User: A tryptophan sits in the helical site that this 63-residue minibinder is modelled against. The target is FliS, a flagellar secretion chaperone from Geobacteraceae.

Target sequence: MPANFNPYKQTQITTASPEKLLLMLYDGAISNCRQAQDRLSRKDLAGKGVYIGKALAIVGELLSTLNHEVGGDIAVNLERLYMYVMDELTRANVEGRAKSLDDAMQVMSTLREAWTQAIEQQRNERCLASAPAPVGRMAAAG

Starting binder: MSEEEKKLARLVFQAFQDIVMEEGGITYEEQIKKIKEKLEKKGYNLSEEEVAEIFFEVFKKLL

A model of the two together, with the target as the first chain:
């Protein structure tokens, strides 16, 4: 690093990946749903509403990240799943339904797992395809 | 992806969506099993592992 270093350049390059942002949004939405679930169980309806509102905002951001040019029909289906999650969060908020909150969280968790596996497989494919000479590969395995 | 692979990916994801609409949120493992069952009714003989791989491939295409 130079003496007048800018650590944000290195960090932003390594942390700005669309994949990491996507998982952060999922984690944020699920975390807010867990907080809402806790507040609902303690009959703190105002607190529940705050966390559901935050979860709804994050699912809205997930909708905005969809690449319809690449995804086509699959992006449309994923959009509908996000709309289902938003409907269930709204029902949990309006009706105080713990099951609606559980259903939303479970769908988000399933989607997060799918993204995690896809990202890991893509990273492994790029690593194997671009890994030169045996030295680096053996170190990665060890 | 081939046109056949794209069709299968759409069927897998549509089955996932249908299960969510019909049963709500169920566990990931239950989702894979039910997707497999829906595809068997359409004539596809896939293992749970093959269904999961296709499901992940859908998301890889969106990356």
């Amino acid at each position: 690093m130079p003496a007048n270093f800018n650590p944000y350049k290195q960090t932003q390059i390594t942390t700005a990946s669309p994949e990491k942002l996507l998982l952060m949004l999922y984690d944020g939405a699920i975390s807010n749903c867990r907080q809402a679930q806790d507040r609902l169980s303690r009959k703190d309806l105002a607190g529940k509403g705050v966390y559901i509102g935050k979860a709804l905002a994050i699912v809205g951001e997930l909708l905005s990240t969809l690449n319809h040019e690449v995804g086509g029909d699959i992006a449309v289906n994923l959009e509908r799943l996000y709309m289902y999650v938003m409907d269930e969060l709204t029902r949990a908020n309006v009706e105080g339904r713990a099951k609606s909150l559980d259903d939303a969280m479970q769908v988000m968790s399933t989607l997060r797992e799918a993204w995690t596996q896809a990202i890991e497989q893509q990273r492994n494919e790029r690593c194997l395809a671009s890994a030169p000479a045996p030295v680096g590969r053996m170190a990665a395995a060890g | 992806m081939s046109e056949e692979e794209k069709k299968l990916a759409r069927l897998v994801f549509q089955a996932f969506q249908d299960i969510v609409m019909e049963e709500g949120g169920i566990t990931y493992e239950e989702q894979i099993k039910k997707i497999k069952e829906k595809l068997e009714k359409k004539g596809y003989n896939l293992s749970e592992e093959e269904v999961a791989e296709i499901f992940f491939e859908v998301f890889k295409k969106l990356l």

How does the binder meet the site?

Expert: Its third helix lies against that tryptophan, the target's W115, while its first helix runs along the target's N77, L81 and Y84. All structures and binding effects here come from computation, not experiment. Each candidate makes substitutions in the current lead, the best binder so far.

User: What does F59→E do to the starting binder?

Expert: Computed binding goes down sharply. F59, on helix 3, rests against the target's L111, A114 and W115, and with glutamate there is no reliable pose. Burying a charge among those nonpolar side chains is probably costly.

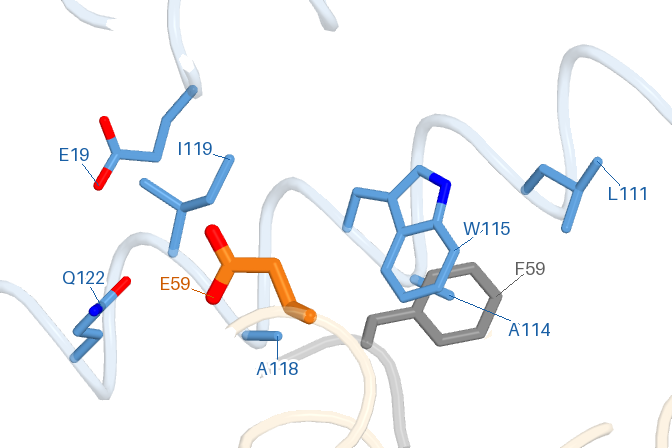
F59→E near the target's L111, A114 and W115, with the old side chain gray, the new one orange and target residues blue. Dashes in these pictures mark polar contacts in a single prediction; only those that persist from model to model count as bonds in the text.

User: And F59→W?

Expert: It comes out far behind in the prediction, with no dependable placement. Tryptophan is still aromatic, but its double ring may be too large for the space phenylalanine fills.

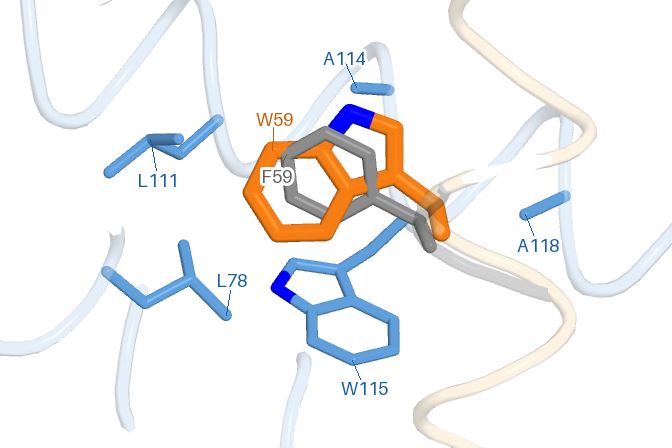
F59→W beside the target's L78, L111, A114 and W115.

User: What about M21→Q + F59→M?

Expert: Computed binding is about level, so the starting binder remains the current lead. On helix 1, Q21 only grazes the target's Y84, where M21 packs. M59 keeps the target's A114 and W115 but loses L111. Elsewhere, binder Q31 gains target T110, while binder L63 leaves target A118 and Q122. Flexible, nonpolar methionine seems an acceptable stand-in at 59, though it is not tested alone.

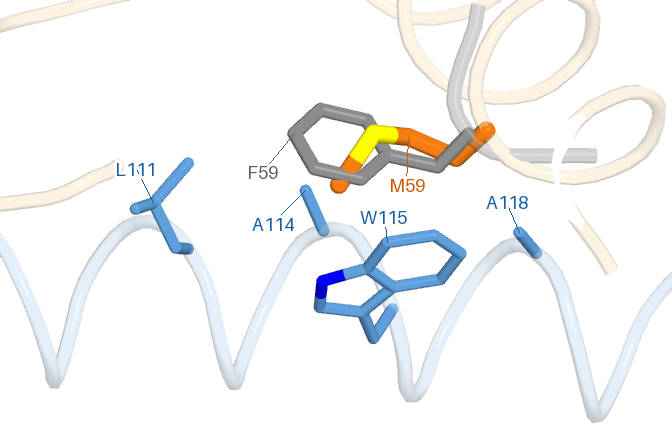
F59→M with the target's L111, A114, W115 and A118.

User: How does G25→Y fare?

Expert: The modelled interface deteriorates badly. G25, in the loop after helix 1, makes a backbone hydrogen bond to the target's D103, and the variant cannot be placed with confidence. The loop may need glycine's small size or backbone freedom.

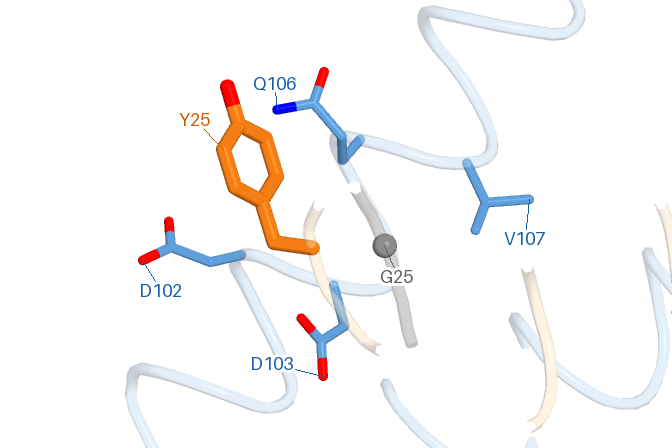
G25→Y, laid onto the earlier design's pose, near the target's D103, Q106 and V107.

User: What happens with L62→V?

Expert: Computed binding goes down. L62, at the end of helix 3, reaches the target's G71, I74 and W115; with valine the pose is uncertain. The shorter side chain may not span that patch, and valine also suits helices less well.

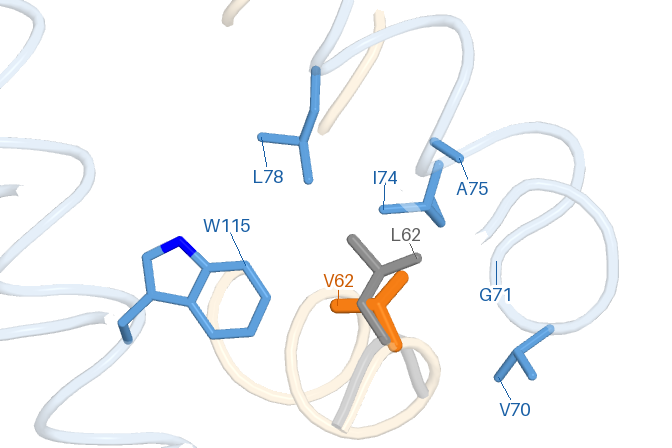
L62→V beside the target's G71, I74 and W115.

User: And F55→L?

Expert: This candidate falls far behind in the prediction. F55, on helix 3, covers the target's T110 and A114, and leucine yields no trustworthy arrangement. A broad ring plausibly covers these small side chains more fully.

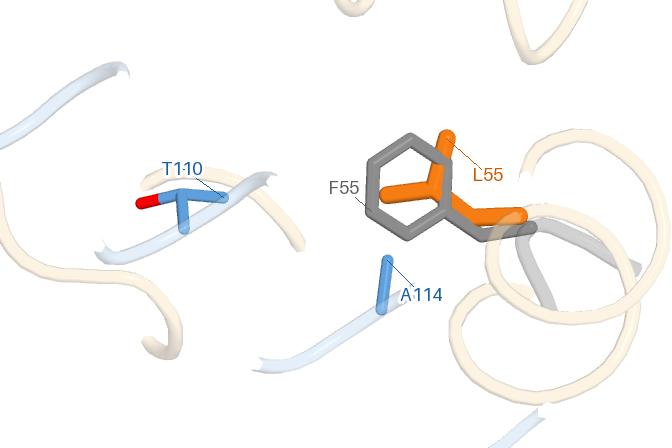
F55→L, overlaid on the earlier design's pose, with the target's T110 and A114.

User: What comes of G25→A + L63→I?

Expert: The modelled interface deteriorates. In the current lead, G25 bonds to the target's D103, and the terminal L63 nestles against the target's W115, A118, I119 and Q122. The variant has no settled pose, and either a stiffer loop or a reshaped terminal side chain could be responsible.

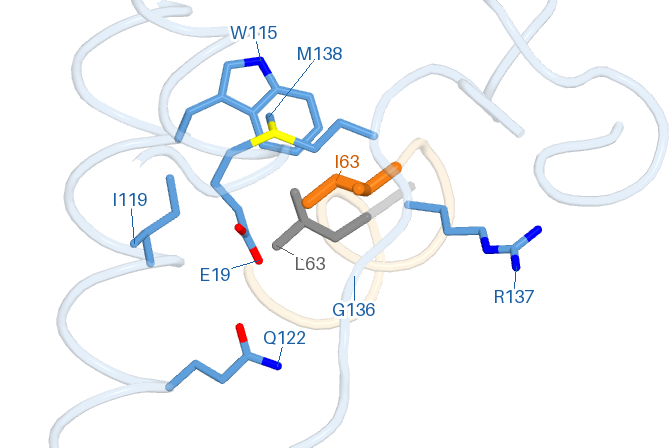
L63→I near the target's W115, I119 and Q122.

User: How about T27→L + V58→M?

Expert: The pair comes out behind in the prediction. Loop residue T27 only brushes the target's Q106 and T110, while V58, on helix 3, leans on the target's I74. With the new placement uncertain, the contacts cannot show which substitution hurts.

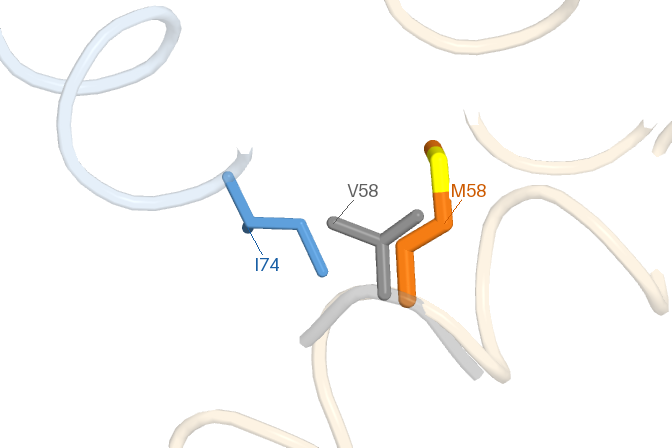
V58→M beside the target's I74.

User: What does F59→Y do?

Expert: Computed binding drops steeply, leaving no reliable pose. Tyrosine adds only a hydroxyl to the ring that meets the target's L111, A114 and W115. Taken with glutamate, tryptophan and methionine, this suggests a pocket that accepts neither added polarity nor added bulk.

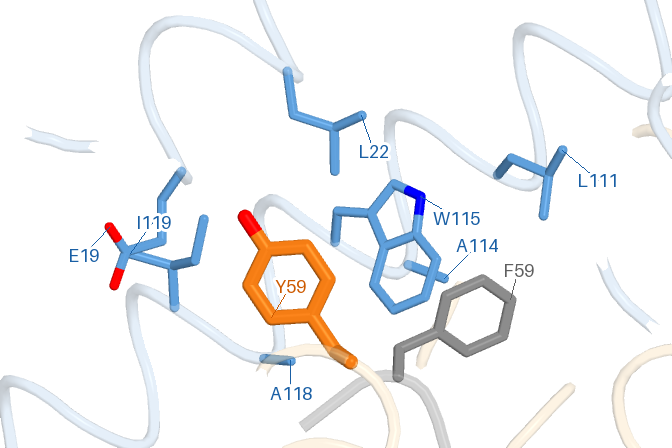
F59→Y among the target's L111, A114, W115 and A118.

User: And R10→E?

Expert: Computed binding goes up, and this becomes the current lead. R10, on helix 1, forms a salt bridge with the target's D73, whereas E10 puts a like charge near it. That would normally be unfavorable, so the contacts do not explain the gain.

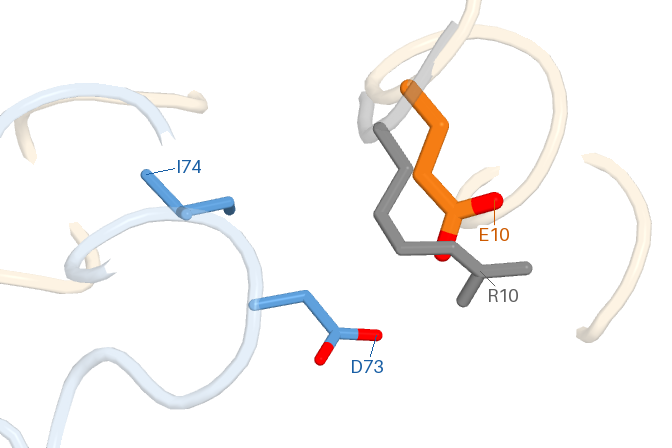
R10→E near the target's D73 and I74.

User: With E10 in place, what about G24→V + K60→R?

Expert: The modelled interface deteriorates severely, with no dependable pose. In the current lead, loop residue G24 skims the target's Y84 and D103. K60, on helix 3, lies along the target's Q121 and Q122 and forms a salt bridge with its E125. Arginine keeps the charge, making loop strain from valine a plausible cause, but neither substitution is isolated.

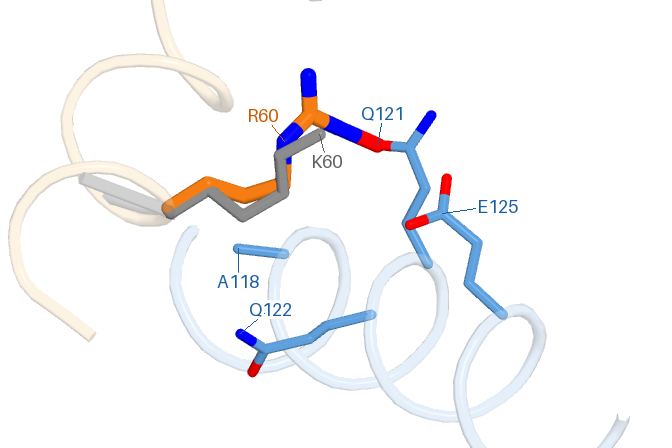
K60→R with the target's Q121, Q122 and E125.

User: How does G25→Y behave in this background?

Expert: It again lands far behind in the prediction. Glycine's backbone bond to the target's D103 gives way to an uncertain placement. Since the alanine-containing pair also trails, this position may tolerate side chains poorly in general.

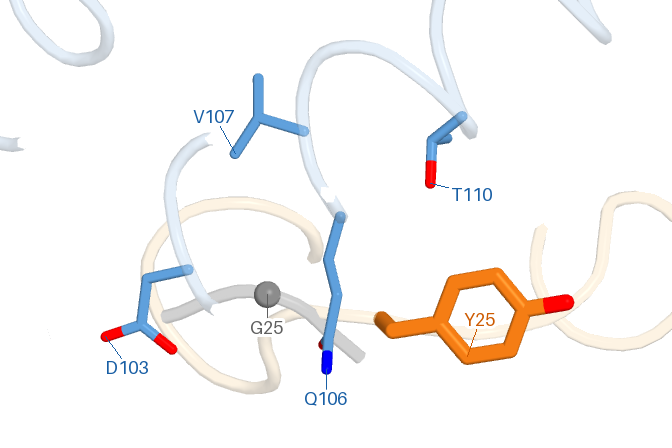
G25→Y near the target's D103, Q106, V107 and T110.

User: What about F13→Y + V20→I?

Expert: Computed binding goes down a long way. Both sit on helix 1, with F13 against the target's N77, L78 and L81, and V20 against its L81, Y84 and V107. No convincing pose emerges; a buried hydroxyl, crowding by isoleucine, or both could be the reason.

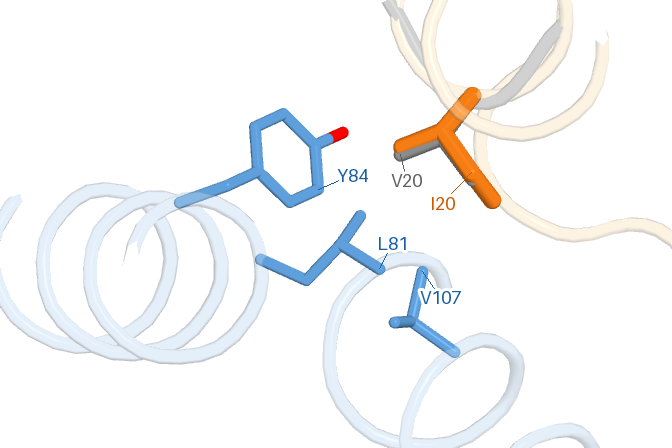
V20→I, laid onto the earlier design's pose, beside the target's L81, Y84 and V107.

User: And F13→M?

Expert: The modelled interface improves greatly, and M13 joins E10 in the current lead. Methionine keeps the target's N77 and trades its L78 and L81 for I74. Binder Q14 gains a hydrogen bond to target N77 as binder Q17 stops packing there, and binder K60 shifts its packing from target E125 to A118. A flexible nonpolar chain may let helix 1 settle better than a rigid ring does.

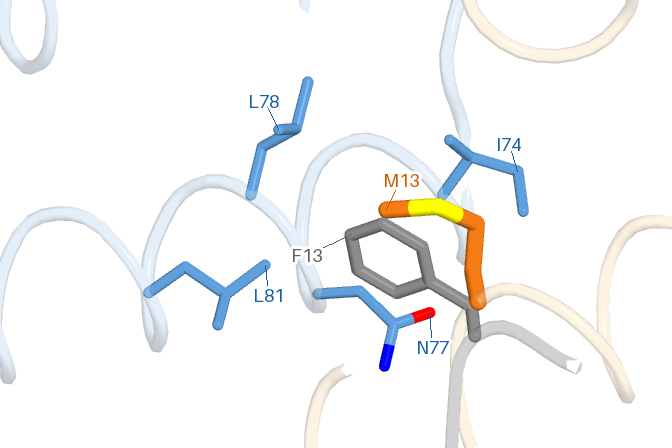
F13→M with the target's I74, N77, L78 and L81.

User: What does G24→K give?

Expert: It comes out far behind in the prediction. Where glycine hardly meets the target, lysine hydrogen-bonds to the target's Y84 and forms salt bridges with its E88 and D103, but also approaches its K99. Repulsion there, or lost loop flexibility, may outweigh the added contacts.

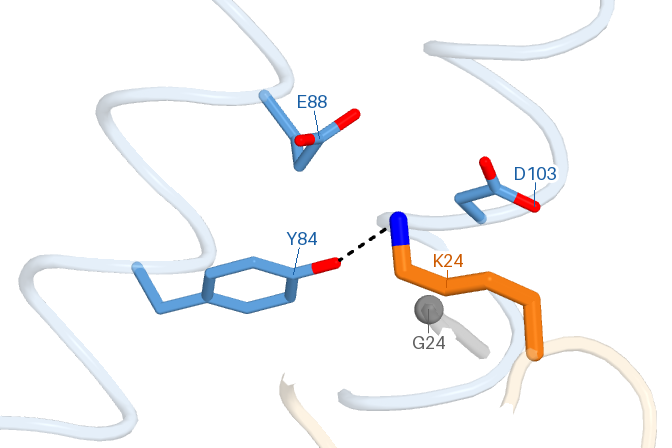
G24→K near the target's Y84, E88 and D103.

User: How about E10→K + A52→K?

Expert: Computed binding rises, and both substitutions enter the current lead. K10 packs against the target's D73 and replaces the like-charge pairing with a salt bridge. Position 52, on helix 3, has no stable target contact before or after. The bridge is a tempting explanation, but arginine also makes one and trails glutamate, so neither lysine can take the credit alone.

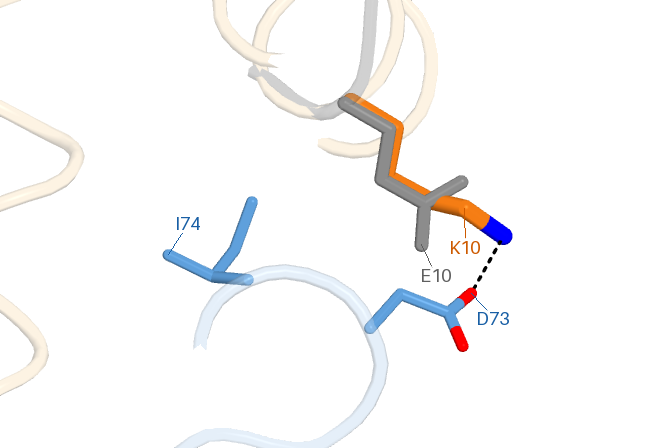
E10→K beside the target's D73 and I74.

User: What happens with F56→T?

Expert: This candidate comes out ahead in the prediction and becomes the current lead. On helix 3, F56 touches the target's A114 and Q117, while T56 meets its Q117, A118 and Q121. Binder Y28 gains packing against target T110 and A114, and binder I26 gains a backbone hydrogen bond to T110. The smaller, polar side chain may suit the glutamines and leave room for helix 2 to approach.

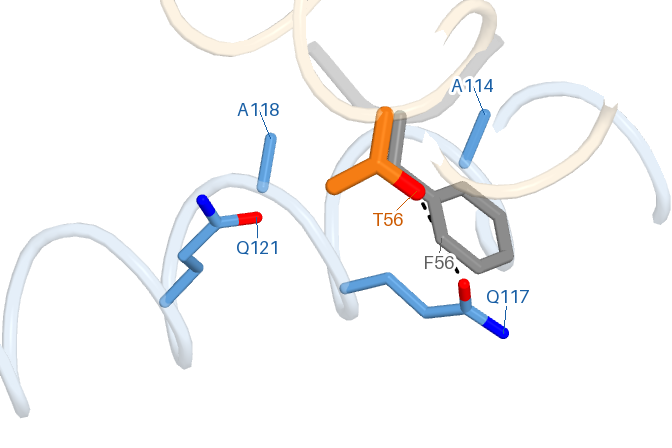
F56→T with the target's A114, Q117, A118 and Q121.

User: And Q17→K?

Expert: Computed binding is essentially unchanged, so the current lead keeps Q17. This helix 1 glutamine hydrogen-bonds to the target's N77 and rests on its R80; lysine instead packs against N77, R80 and L81. Binder M13 gains target L78, but binder Q14 loses its bond to N77, so added packing may offset lost hydrogen bonding.

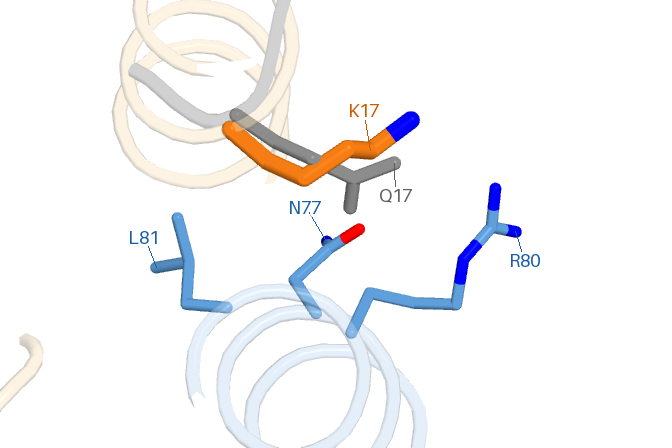
Q17→K near the target's N77, R80 and L81.

User: Which design is best overall?

Expert: The one carrying R10→K + F13→M + A52→K + F56→T, which is far ahead of the start in predicted binding and has a confidently modelled interface.

Final binder: MSEEEKKLAKLVMQAFQDIVMEEGGITYEEQIKKIKEKLEKKGYNLSEEEVKEIFTEVFKKLL

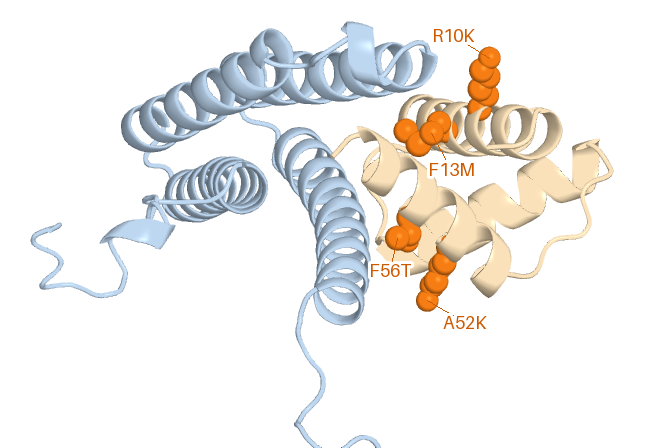
The whole final complex, with the target pale blue, the binder pale orange and side chains that differ from the start as orange spheres.

User: What does this target want from a binder?

Expert: The predictions favor closely fitted nonpolar side chains along the binder's last helix and tail: F55 over target A114, F59 against target L111 and W115, and L62 and L63 around W115. Methionine appears tolerable at 59, and threonine is preferred to phenylalanine at 56. On helix 1, they favor flexible methionine at 13, beside target I74 and N77, while binder F16, V20 and M21 cover the patch around target L81 and Y84.

Polar contacts complete the modelled interface. Binder Q14 and Q17 bond to target N77, the loop backbone bonds to target D103 and T110, and binder K10 and K60 pair with target D73 and E125, although position 10 shows no simple charge preference.

The predictions favor keeping glycine at binder positions 24 and 25, and avoiding charge, a hydroxyl or a larger ring at 59, leucine at 55 and valine at 62.